# Fitting an antibody loop to a PqqD family protein

How does an antibody grip a site that is part exposed strand, part oily surface and part charged helix? A strand offers backbone hydrogen bonds, aromatic rings favor nonpolar cover, and charged side chains give up water reluctantly unless they find a partner. This site, on a PqqD family protein from Balneolaceae, poses all these problems together. Every structure and outcome here is computed, and none is measured in a laboratory.

The target: MLTNIDKKMTPDTIIKRTEKVLASSIGDELVMFDAEAGKYYGLNPVASNIWSLLDEPKSINELCDHLMNKFEITRENCIKEVIEFIPRLESKGLLEVVKNQE

The starting antibody Fv: VH: QVQLVESGGGVVQPGRSLRLSCAASGFTFSTYLMHWVRQAPGKGLEWVAVMRSDGSLKDYVDSVKGRFTISRDNSKNTLYLQMNRLRAEDTAVYYCARIGLDVDKYYWELDLSGKFVWGQGTTVTVSS VL: DIQMTQSPSSLSASVGDRVTITCRASQGYPNSPGWYQQKPGKAPKRLIYAASNLESGVPSRFSGSGSGTEFTLTISSVQPEDFVTYYCLQADLFSWTFGGGTKVEIK

The two are predicted to dock like this:
Amino acid sequence: MLTNIDKKMTPDTIIKRTEKVLASSIGDELVMFDAEAGKYYGLNPVASNIWSLLDEPKSINELCDHLMNKFEITRENCIKEVIEFIPRLESKGLLEVVKNQE
Amino acid sequence: QVQLVESGGGVVQPGRSLRLSCAASGFTFSTYLMHWVRQAPGKGLEWVAVMRSDGSLKDYVDSVKGRFTISRDNSKNTLYLQMNRLRAEDTAVYYCARIGLDVDKYYWELDLSGKFVWGQGTTVTVSS
Amino acid sequence: DIQMTQSPSSLSASVGDRVTITCRASQGYPNSPGWYQQKPGKAPKRLIYAASNLESGVPSRFSGSGSGTEFTLTISSVQPEDFVTYYCLQADLFSWTFGGGTKVEIK
Repeated sequence: MLTNIDKKMTPDTIIKRTEKVLASSIGDELVMFDAEAGKYYGLNPVASNIWSLLDEPKSINELCDHLMNKFEITRENCIKEVIEFIPRLESKGLLEVVKNQE
Repeated sequence: QVQLVESGGGVVQPGRSLRLSCAASGFTFSTYLMHWVRQAPGKGLEWVAVMRSDGSLKDYVDSVKGRFTISRDNSKNTLYLQMNRLRAEDTAVYYCARIGLDVDKYYWELDLSGKFVWGQGTTVTVSS
Repeated sequence: DIQMTQSPSSLSASVGDRVTITCRASQGYPNSPGWYQQKPGKAPKRLIYAASNLESGVPSRFSGSGSGTEFTLTISSVQPEDFVTYYCLQADLFSWTFGGGTKVEIK
């Protein structure tokens, strides 16, 4: 049904962040510099929390467990937002989807 | 064509106030961080202030903190600098400036190769 | 707080000379500075971004180099229009630090 070009994410999908950027906080938002690409990125508060939580690889469910403690959001909407967000930074080489680690 | 035009400069006495404006055209003003930079006569360039597109972040060089306020009206494509308690040392040409910025729902992206744009400047003279 | 020390503050040169201007940052920073030219009465114009990348439309006699804390602008053969002032700029997204400027004067 789905093509193998577009990776399908589920709540159990593991996400990992890159080590190639330098990050610092400004208020409750992160600013990151990718020296290789010559680009800065600034993350909104929700995205900044996701980035910080990925100091170790985590599943989308695990990310939402933490995010729901901090933001007024249902699990359903949290998973939707995370799944929408991850590909945006994956396309920049900043996050990656980890295939089954088992 | 991307354009920034400053106005509102003039000659004022110390302790008085001025409000500078920067009219923007040729780009989506509401998605860019905006800066003020100044240059005293015969001196180098000095960064003065920055403001994020949604107003959530403002910052200033130490010498103007508490006296200057940056603001913007995205509906009018205009950046402002309110300068209170002006001092002789504030005498300068004031430029507004934009950097290359791309904004997404979750993040913004600045490409350092992106075009930096400066206005022509407006002159502020603080003298007795 | 990063400080940029630009040297020399002025120099004299003849048309055709090679000119070198240096900026030193007080500490390392992940991004590299740009170089700007300012003609009297005009706004600054960017020549070089990210230490070594030539801006579109800028003559090839201009070049930049350096990394870490030390950066150099070179004009390989100075032309009459180049006798103006040059600045380095370390631009963080939220604050900008300029060097003190270098005035290039005709000998």

Numbering runs sequentially along each chain. At the start, VH CDR-H3 supplies nearly the whole interface. Its backbone pairs with the target's Gly38, Tyr40, Gly42 and Asn44, while its side chains reach the helix bearing Glu81, Glu84, Arg88 and Lys92. Each mutant is built on, and compared with, the best design so far, the current lead.

## VH Asp111His

Is VH Asp111His an improvement on the starting design? No, its predicted binding is on par. Histidine rests against the target's Lys39 just as aspartate does, so a negative charge seems dispensable here. Elsewhere, VL Asp92 and Leu93 settle against the target's Tyr40, while VH Glu109 loses its packing on Lys39.

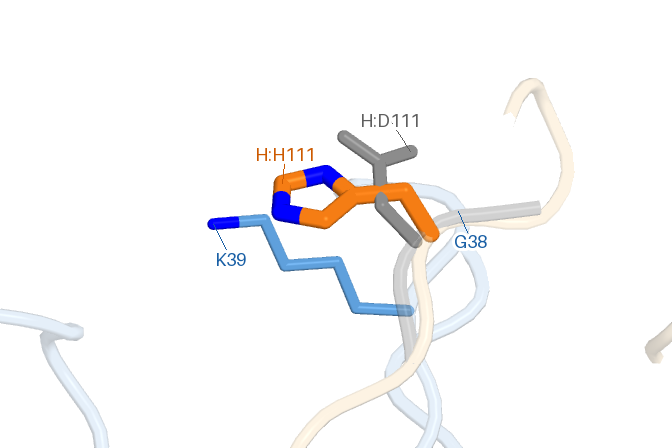
VH Asp111His beside the target's Gly38 and Lys39, with the old side chain gray, the new one orange and target residues blue. Here and below, any dashes link polar atoms that lie close in one sampled model; the description keeps to bonds found in a majority of the models.

## VH Leu57Phe

How does VH Leu57Phe compare with the current lead? Its predicted affinity is a close match. Neither side chain at this CDR-H2 position makes steady contact with the target, so the new ring presumably has nothing to grip.

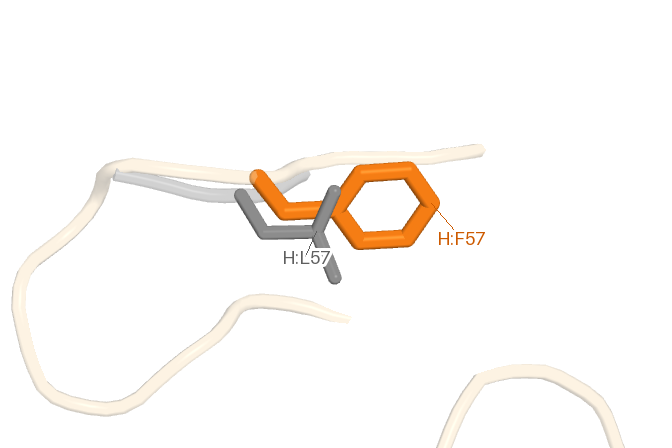
VH Leu57Phe, with the old binder laid onto the new pose and no target residue close enough to draw.

## VH Ser53Asp, Leu112Ile and Phe116Pro

Should we expect VH Ser53Asp, Leu112Ile and Phe116Pro to change binding? Yes, the prediction is for the better, and this mutant becomes the current lead. Isoleucine keeps leucine's backbone hydrogen bond to the target's Gly38 and its packing on Gly38 and Tyr40, and VL Leu93 now also meets Tyr40. VH positions 53 and 116 have no steady target contact before or after. Isoleucine suits extended backbones and proline restricts a loop, so shape may matter, but no single substitution can take the credit.

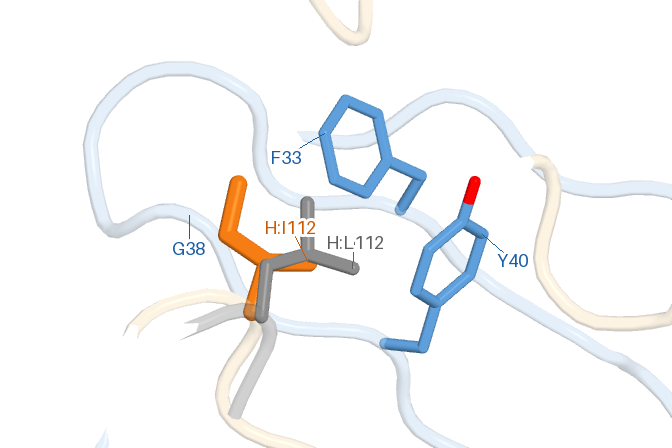
VH Leu112Ile with the target's Phe33, Gly38 and Tyr40.

## VH Tyr106Phe

Which way does binding move with VH Tyr106Phe? In the prediction, it stays flat. Removing the hydroxyl costs the hydrogen bonds to the target's Glu81 and Glu84. The ring still lies against Glu84, Phe85 and Arg88, the backbone still pairs with Asn44, and VH Lys105 adds packing on Glu84. The ring probably matters more than the hydroxyl, whose bonds must compete with water.

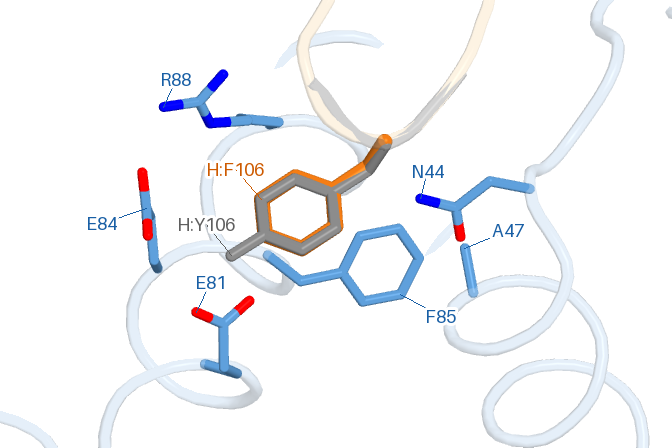
VH Tyr106Phe among the target's Asn44, Ala47, Glu81, Glu84, Phe85 and Arg88.

## VL Asp92Pro

Will the target be held less tightly after VL Asp92Pro? No, about equally tightly, by prediction. In CDR-L3, aspartate only grazes the target's Tyr40, whereas proline's backbone accepts a hydrogen bond from it. An added bond need not bring a net gain.

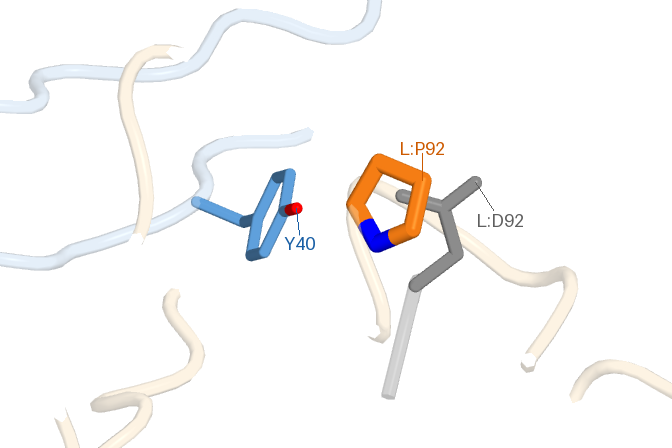
VL Asp92Pro next to the target's Tyr40.

## VH Leu110Val, Asp111Glu and Ile112Leu

Could VH Leu110Val, Asp111Glu and Ile112Leu weaken the interaction? Yes, they are predicted to weaken it. Valine keeps the backbone bond to the target's Tyr40 but loses leucine's packing on it. VH Glu111 still leans on the target's Lys39, and VH Leu112 keeps its contacts while also reaching the target's Phe33. The shorter valine is a plausible culprit, though it is not tested alone.

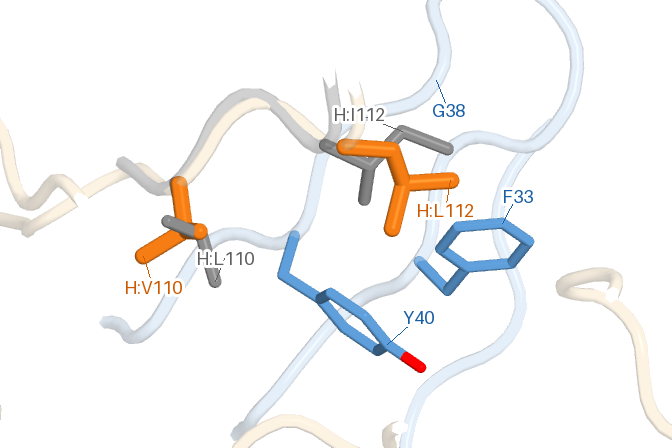
VH Ile112Leu and Leu110Val with the target's Phe33, Gly38 and Tyr40.

## VH Asp111Asn and Ile112Leu, VL Pro30Ser

Do VH Asp111Asn and Ile112Leu, together with VL Pro30Ser, improve on the current lead? No, predicted binding is level. The VH substitutions preserve the contacts with the target's Gly38, Lys39 and Tyr40, while serine in CDR-L1 gives up proline's packing on the target's Leu22 and Phe33. Since VH Leu112 is tolerated here, it is unlikely to explain the previous mutant's decline by itself.

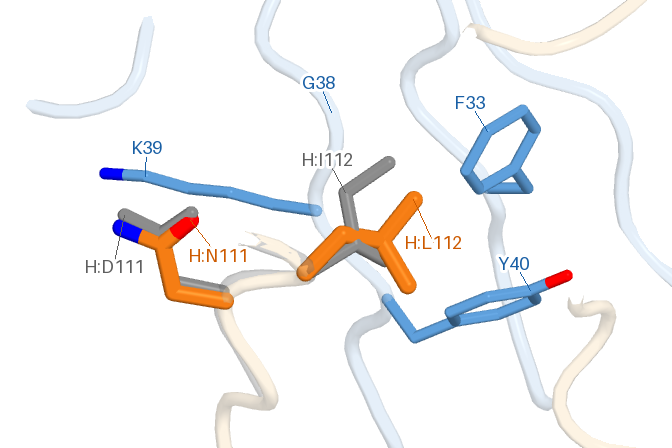
VH Ile112Leu and Asp111Asn beside the target's Phe33, Gly38, Lys39 and Tyr40.

## VH Ser113Asn

How does VH Ser113Asn measure up? It far outperforms the current lead in predicted affinity and takes its place. Serine has no steady target contact, and asparagine merely brushes the target's Gly38. Elsewhere, VH Trp108 gains a hydrogen bond to the target's Glu29, while VH Leu110 and VL Pro30 lose their packing on the target's Tyr40 and Leu22, respectively. These shifts hardly explain so large a gain. Asparagine often stabilizes turns, so it may favor the bound shape of CDR-H3.

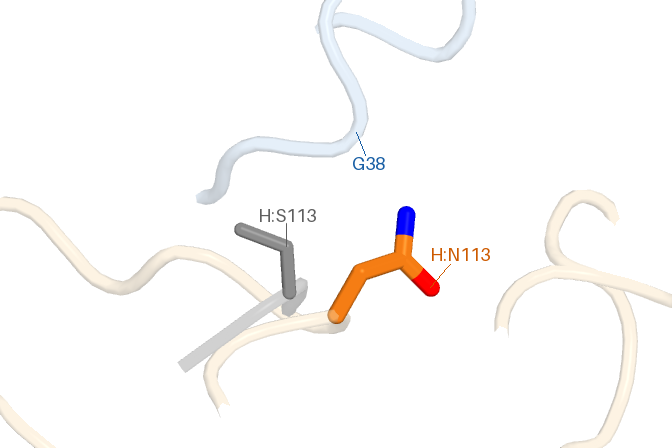
VH Ser113Asn near the target's Gly38.

## VH Gly100Arg

Should VH Gly100Arg leave binding intact or change it? It is expected to change it for the better, and this mutant becomes the current lead. Neither residue touches the target steadily, and a salt bridge between VH Arg52 and the target's Glu29 disappears, so the contacts do not explain the gain. Replacing a flexible glycine near the base of CDR-H3 may steady the loop.

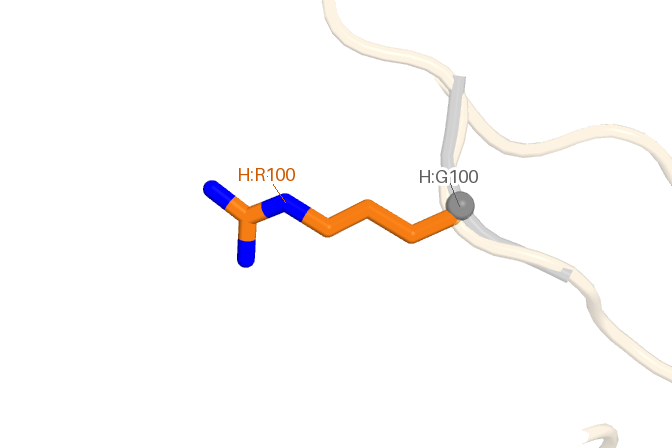
VH Gly100Arg, with no target residue near enough to draw.

## VL Ser32Tyr

In which direction does VL Ser32Tyr push binding? Neither, according to the prediction. Like serine, the much larger tyrosine finds no lasting contact with the target from this CDR-L1 position, which probably explains the indifference.

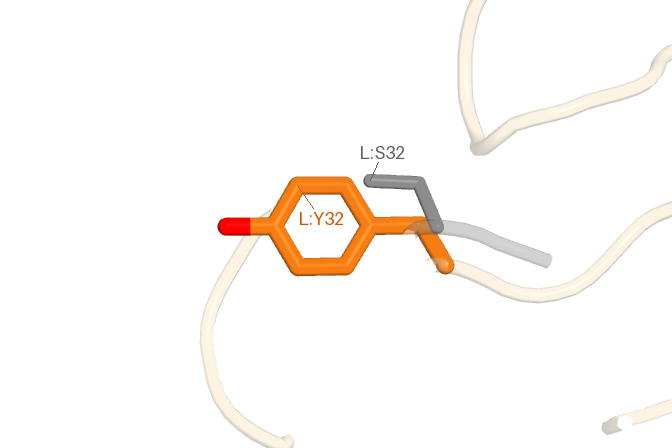
VL Ser32Tyr, with no target residue within drawing range.

## VL Asp92Thr

Does VL Asp92Thr loosen the hold on the target? No, the modelled hold is about as tight. In the current lead this aspartate has no steady target contact, and threonine makes none either. The salt bridge from VH Arg52 to the target's Glu29 returns without evident benefit.

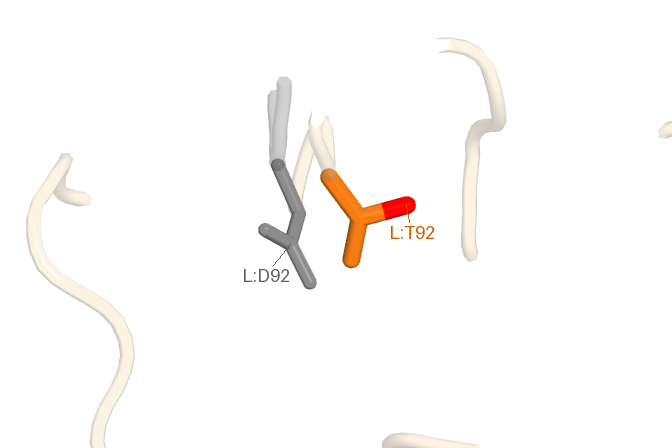
VL Asp92Thr, with no target residue close enough to show.

## VH Asp104Glu

Might VH Asp104Glu weaken the interaction? That is unlikely, as predicted binding stays similar. Aspartate packs against the target's Arg88 and forms a salt bridge with it, while the longer glutamate makes only glancing contact. Meanwhile VH Arg52 pairs with the target's Glu29, and VH Lys105 packs on its Glu84. Either these compensate, or the bridge to Arg88 contributes little.

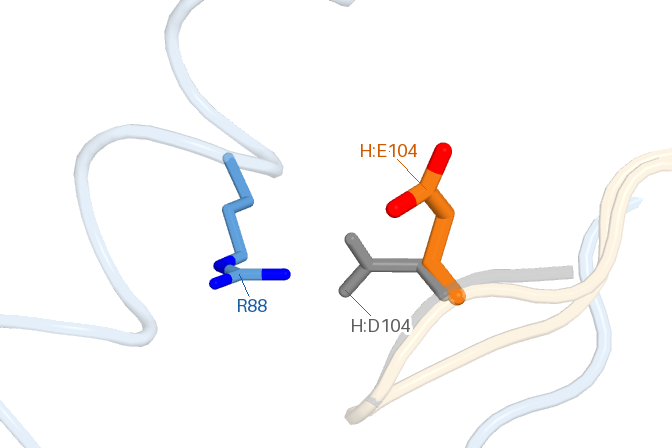
VH Asp104Glu beside the target's Arg88.

## VH Glu109Phe

Is VH Glu109Phe an advance on the current lead? No, it is a predicted step backward. Phenylalanine still packs on the target's Lys39 and Tyr41, but it cannot replace glutamate's salt bridges to Lys39 and Lys92. With packing retained, the likely cause is the loss of a negative charge between these lysines.

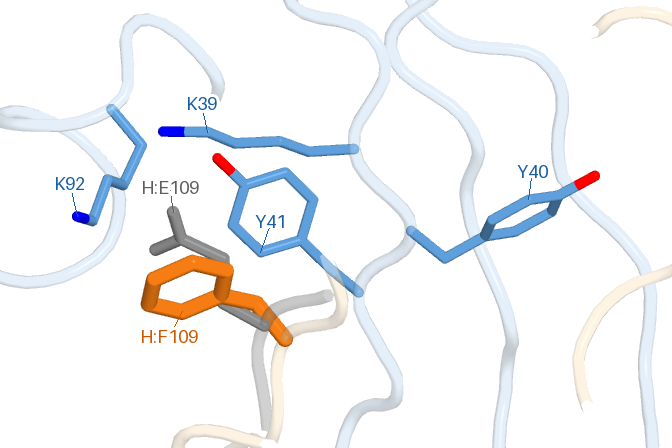
VH Glu109Phe among the target's Lys39, Tyr40, Tyr41 and Lys92.

## VL Tyr29Trp

Where does VL Tyr29Trp stand against the current lead? Its computed affinity is much the same. This CDR-L1 tyrosine just skims the target's Tyr40, and tryptophan makes no steady contact, so there appears to be little at stake.

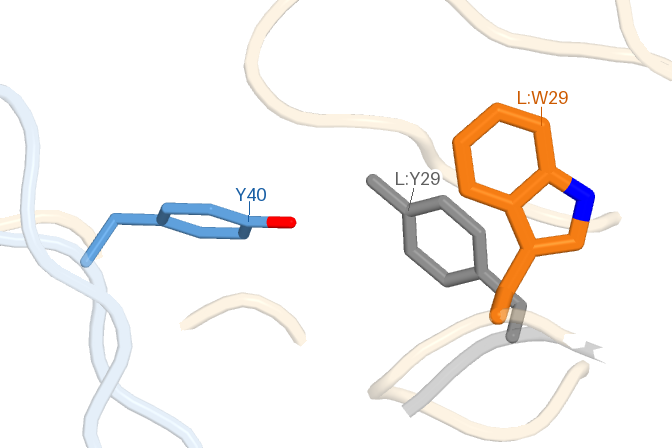
VL Tyr29Trp near the target's Tyr40.

## VH Lys105Arg

Should we expect VH Lys105Arg to alter binding? No, it is predicted to leave it intact. Arginine preserves the backbone hydrogen bond to the target's Asn44 and the salt bridges to Glu81 and Glu84. It adds packing on Glu84 and Arg88, but also brings its positive charge close to that of Arg88. The extra contact and the repulsion may cancel.

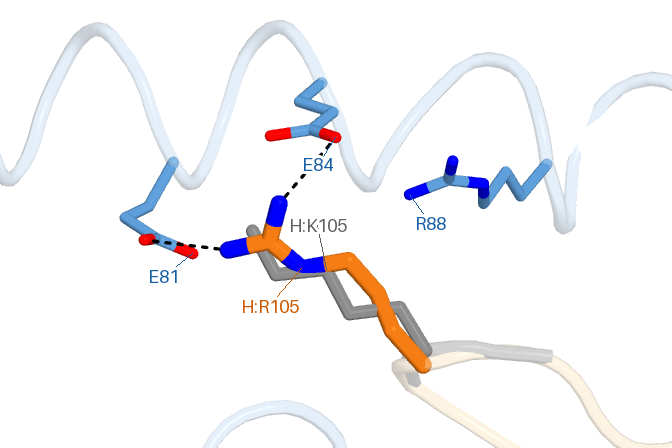
VH Lys105Arg with the target's Glu81, Glu84 and Arg88.

## VH Leu110Glu

Which way does VH Leu110Glu take binding? Sharply downward, in the prediction. Both residues make the same backbone hydrogen bond to the target's Tyr40, and leucine no longer packs steadily there in the current lead, so no lost contact accounts for the fall. A carboxylate may be costly to strip of water beside this aromatic surface. The earlier mutant containing valine hints that shape could matter too.

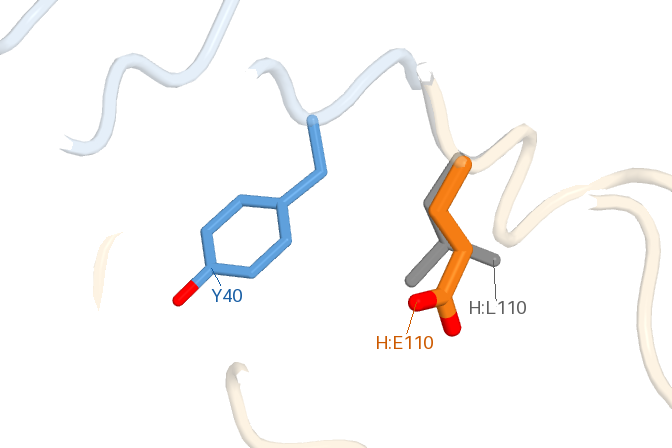
VH Leu110Glu next to the target's Tyr40.

## VH Tyr106Pro, Tyr107Trp and Asn113Asp

Will the target be bound less tightly after VH Tyr106Pro, Tyr107Trp and Asn113Asp? Yes, far less tightly by prediction, and the mutant cannot be placed on the target reliably, so its contacts are unknown. In the current lead, VH Tyr106 bonds to the target's Asn44, Glu81 and Glu84 and packs along the helix. VH Tyr107 lies against the target's Tyr41, Leu43 and Leu89, and VH Asn113 grazes its Gly38. Proline lacks both an aromatic ring and a backbone NH, tryptophan may be too bulky, and aspartate adds a charge. Any of these could be responsible.

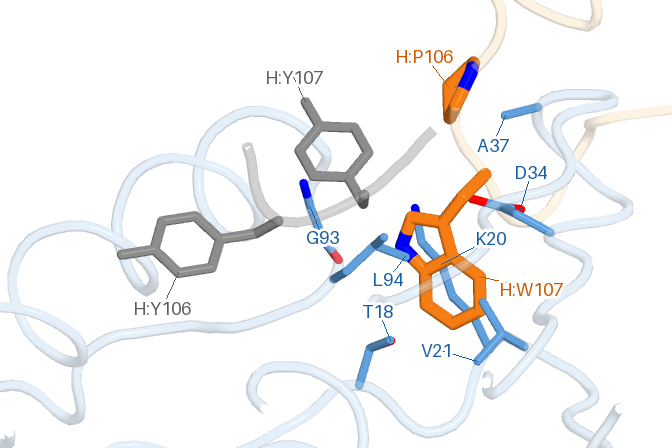
VH Tyr107Trp and Tyr106Pro, with the mutant laid onto the earlier design's pose, and the target's Thr18, Lys20, Val21, Asp34, Ala37, Gly93 and Leu94.

## VL Asn31Thr

Could VL Asn31Thr weaken the interaction? Probably not, since the modelled binding remains similar. Asparagine in CDR-L1 now rests against the target's Phe33, and threonine does likewise. Either small polar side chain seems adequate.

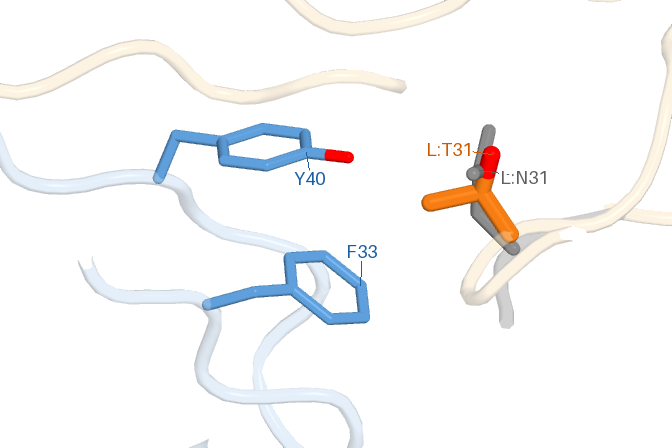
VL Asn31Thr beside the target's Phe33 and Tyr40.

## What this target wants

The best design overall is the lead established by VH Gly100Arg, which also carries VH Ser53Asp, Leu112Ile, Ser113Asn and Phe116Pro. Its interface is modelled with confidence, and it is predicted to bind far better than the starting design.

Its sequence: VH: QVQLVESGGGVVQPGRSLRLSCAASGFTFSTYLMHWVRQAPGKGLEWVAVMRDDGSLKDYVDSVKGRFTISRDNSKNTLYLQMNRLRAEDTAVYYCARIRLDVDKYYWELDINGKPVWGQGTTVTVSS VL: DIQMTQSPSSLSASVGDRVTITCRASQGYPNSPGWYQQKPGKAPKRLIYAASNLESGVPSRFSGSGSGTEFTLTISSVQPEDFVTYYCLQADLFSWTFGGGTKVEIK

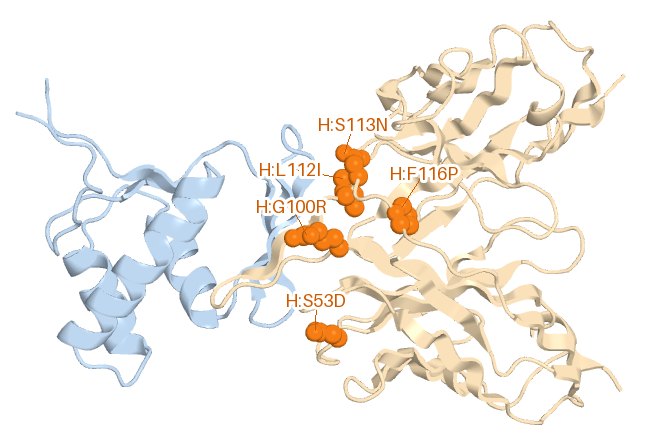
The whole final complex, with the target pale blue, the binder pale orange and the side chains that differ from the start as orange spheres.

The predictions favor an extended CDR-H3 whose backbone, at VH positions 106, 108, 110 and 112, pairs with the target's Asn44, Gly42, Tyr40 and Gly38. They favor tyrosine or phenylalanine at VH 106, leucine at 110, and isoleucine or leucine at 112. VH Tyr107 covers the target's Tyr41, Leu43 and Leu89, and VH Trp108 covers its Val31, Tyr40 and Tyr41, though neither is tested alone.

Among the charged positions, the clearest preference is for glutamate at VH 109, between the target's Lys39 and Lys92. Lysine or arginine serves at VH 105, facing the target's Glu81 and Glu84. VH 104 and 111 and the VL positions tried are more forgiving.

The predictions also favor VH Asn113 and Arg100, which have little or no contact with the target and may work by shaping the loop. They argue against a negative charge at VH 110, against trading the charge at 109 for a ring, and against changing the tyrosines at 106 and 107 to proline and tryptophan alongside aspartate at 113.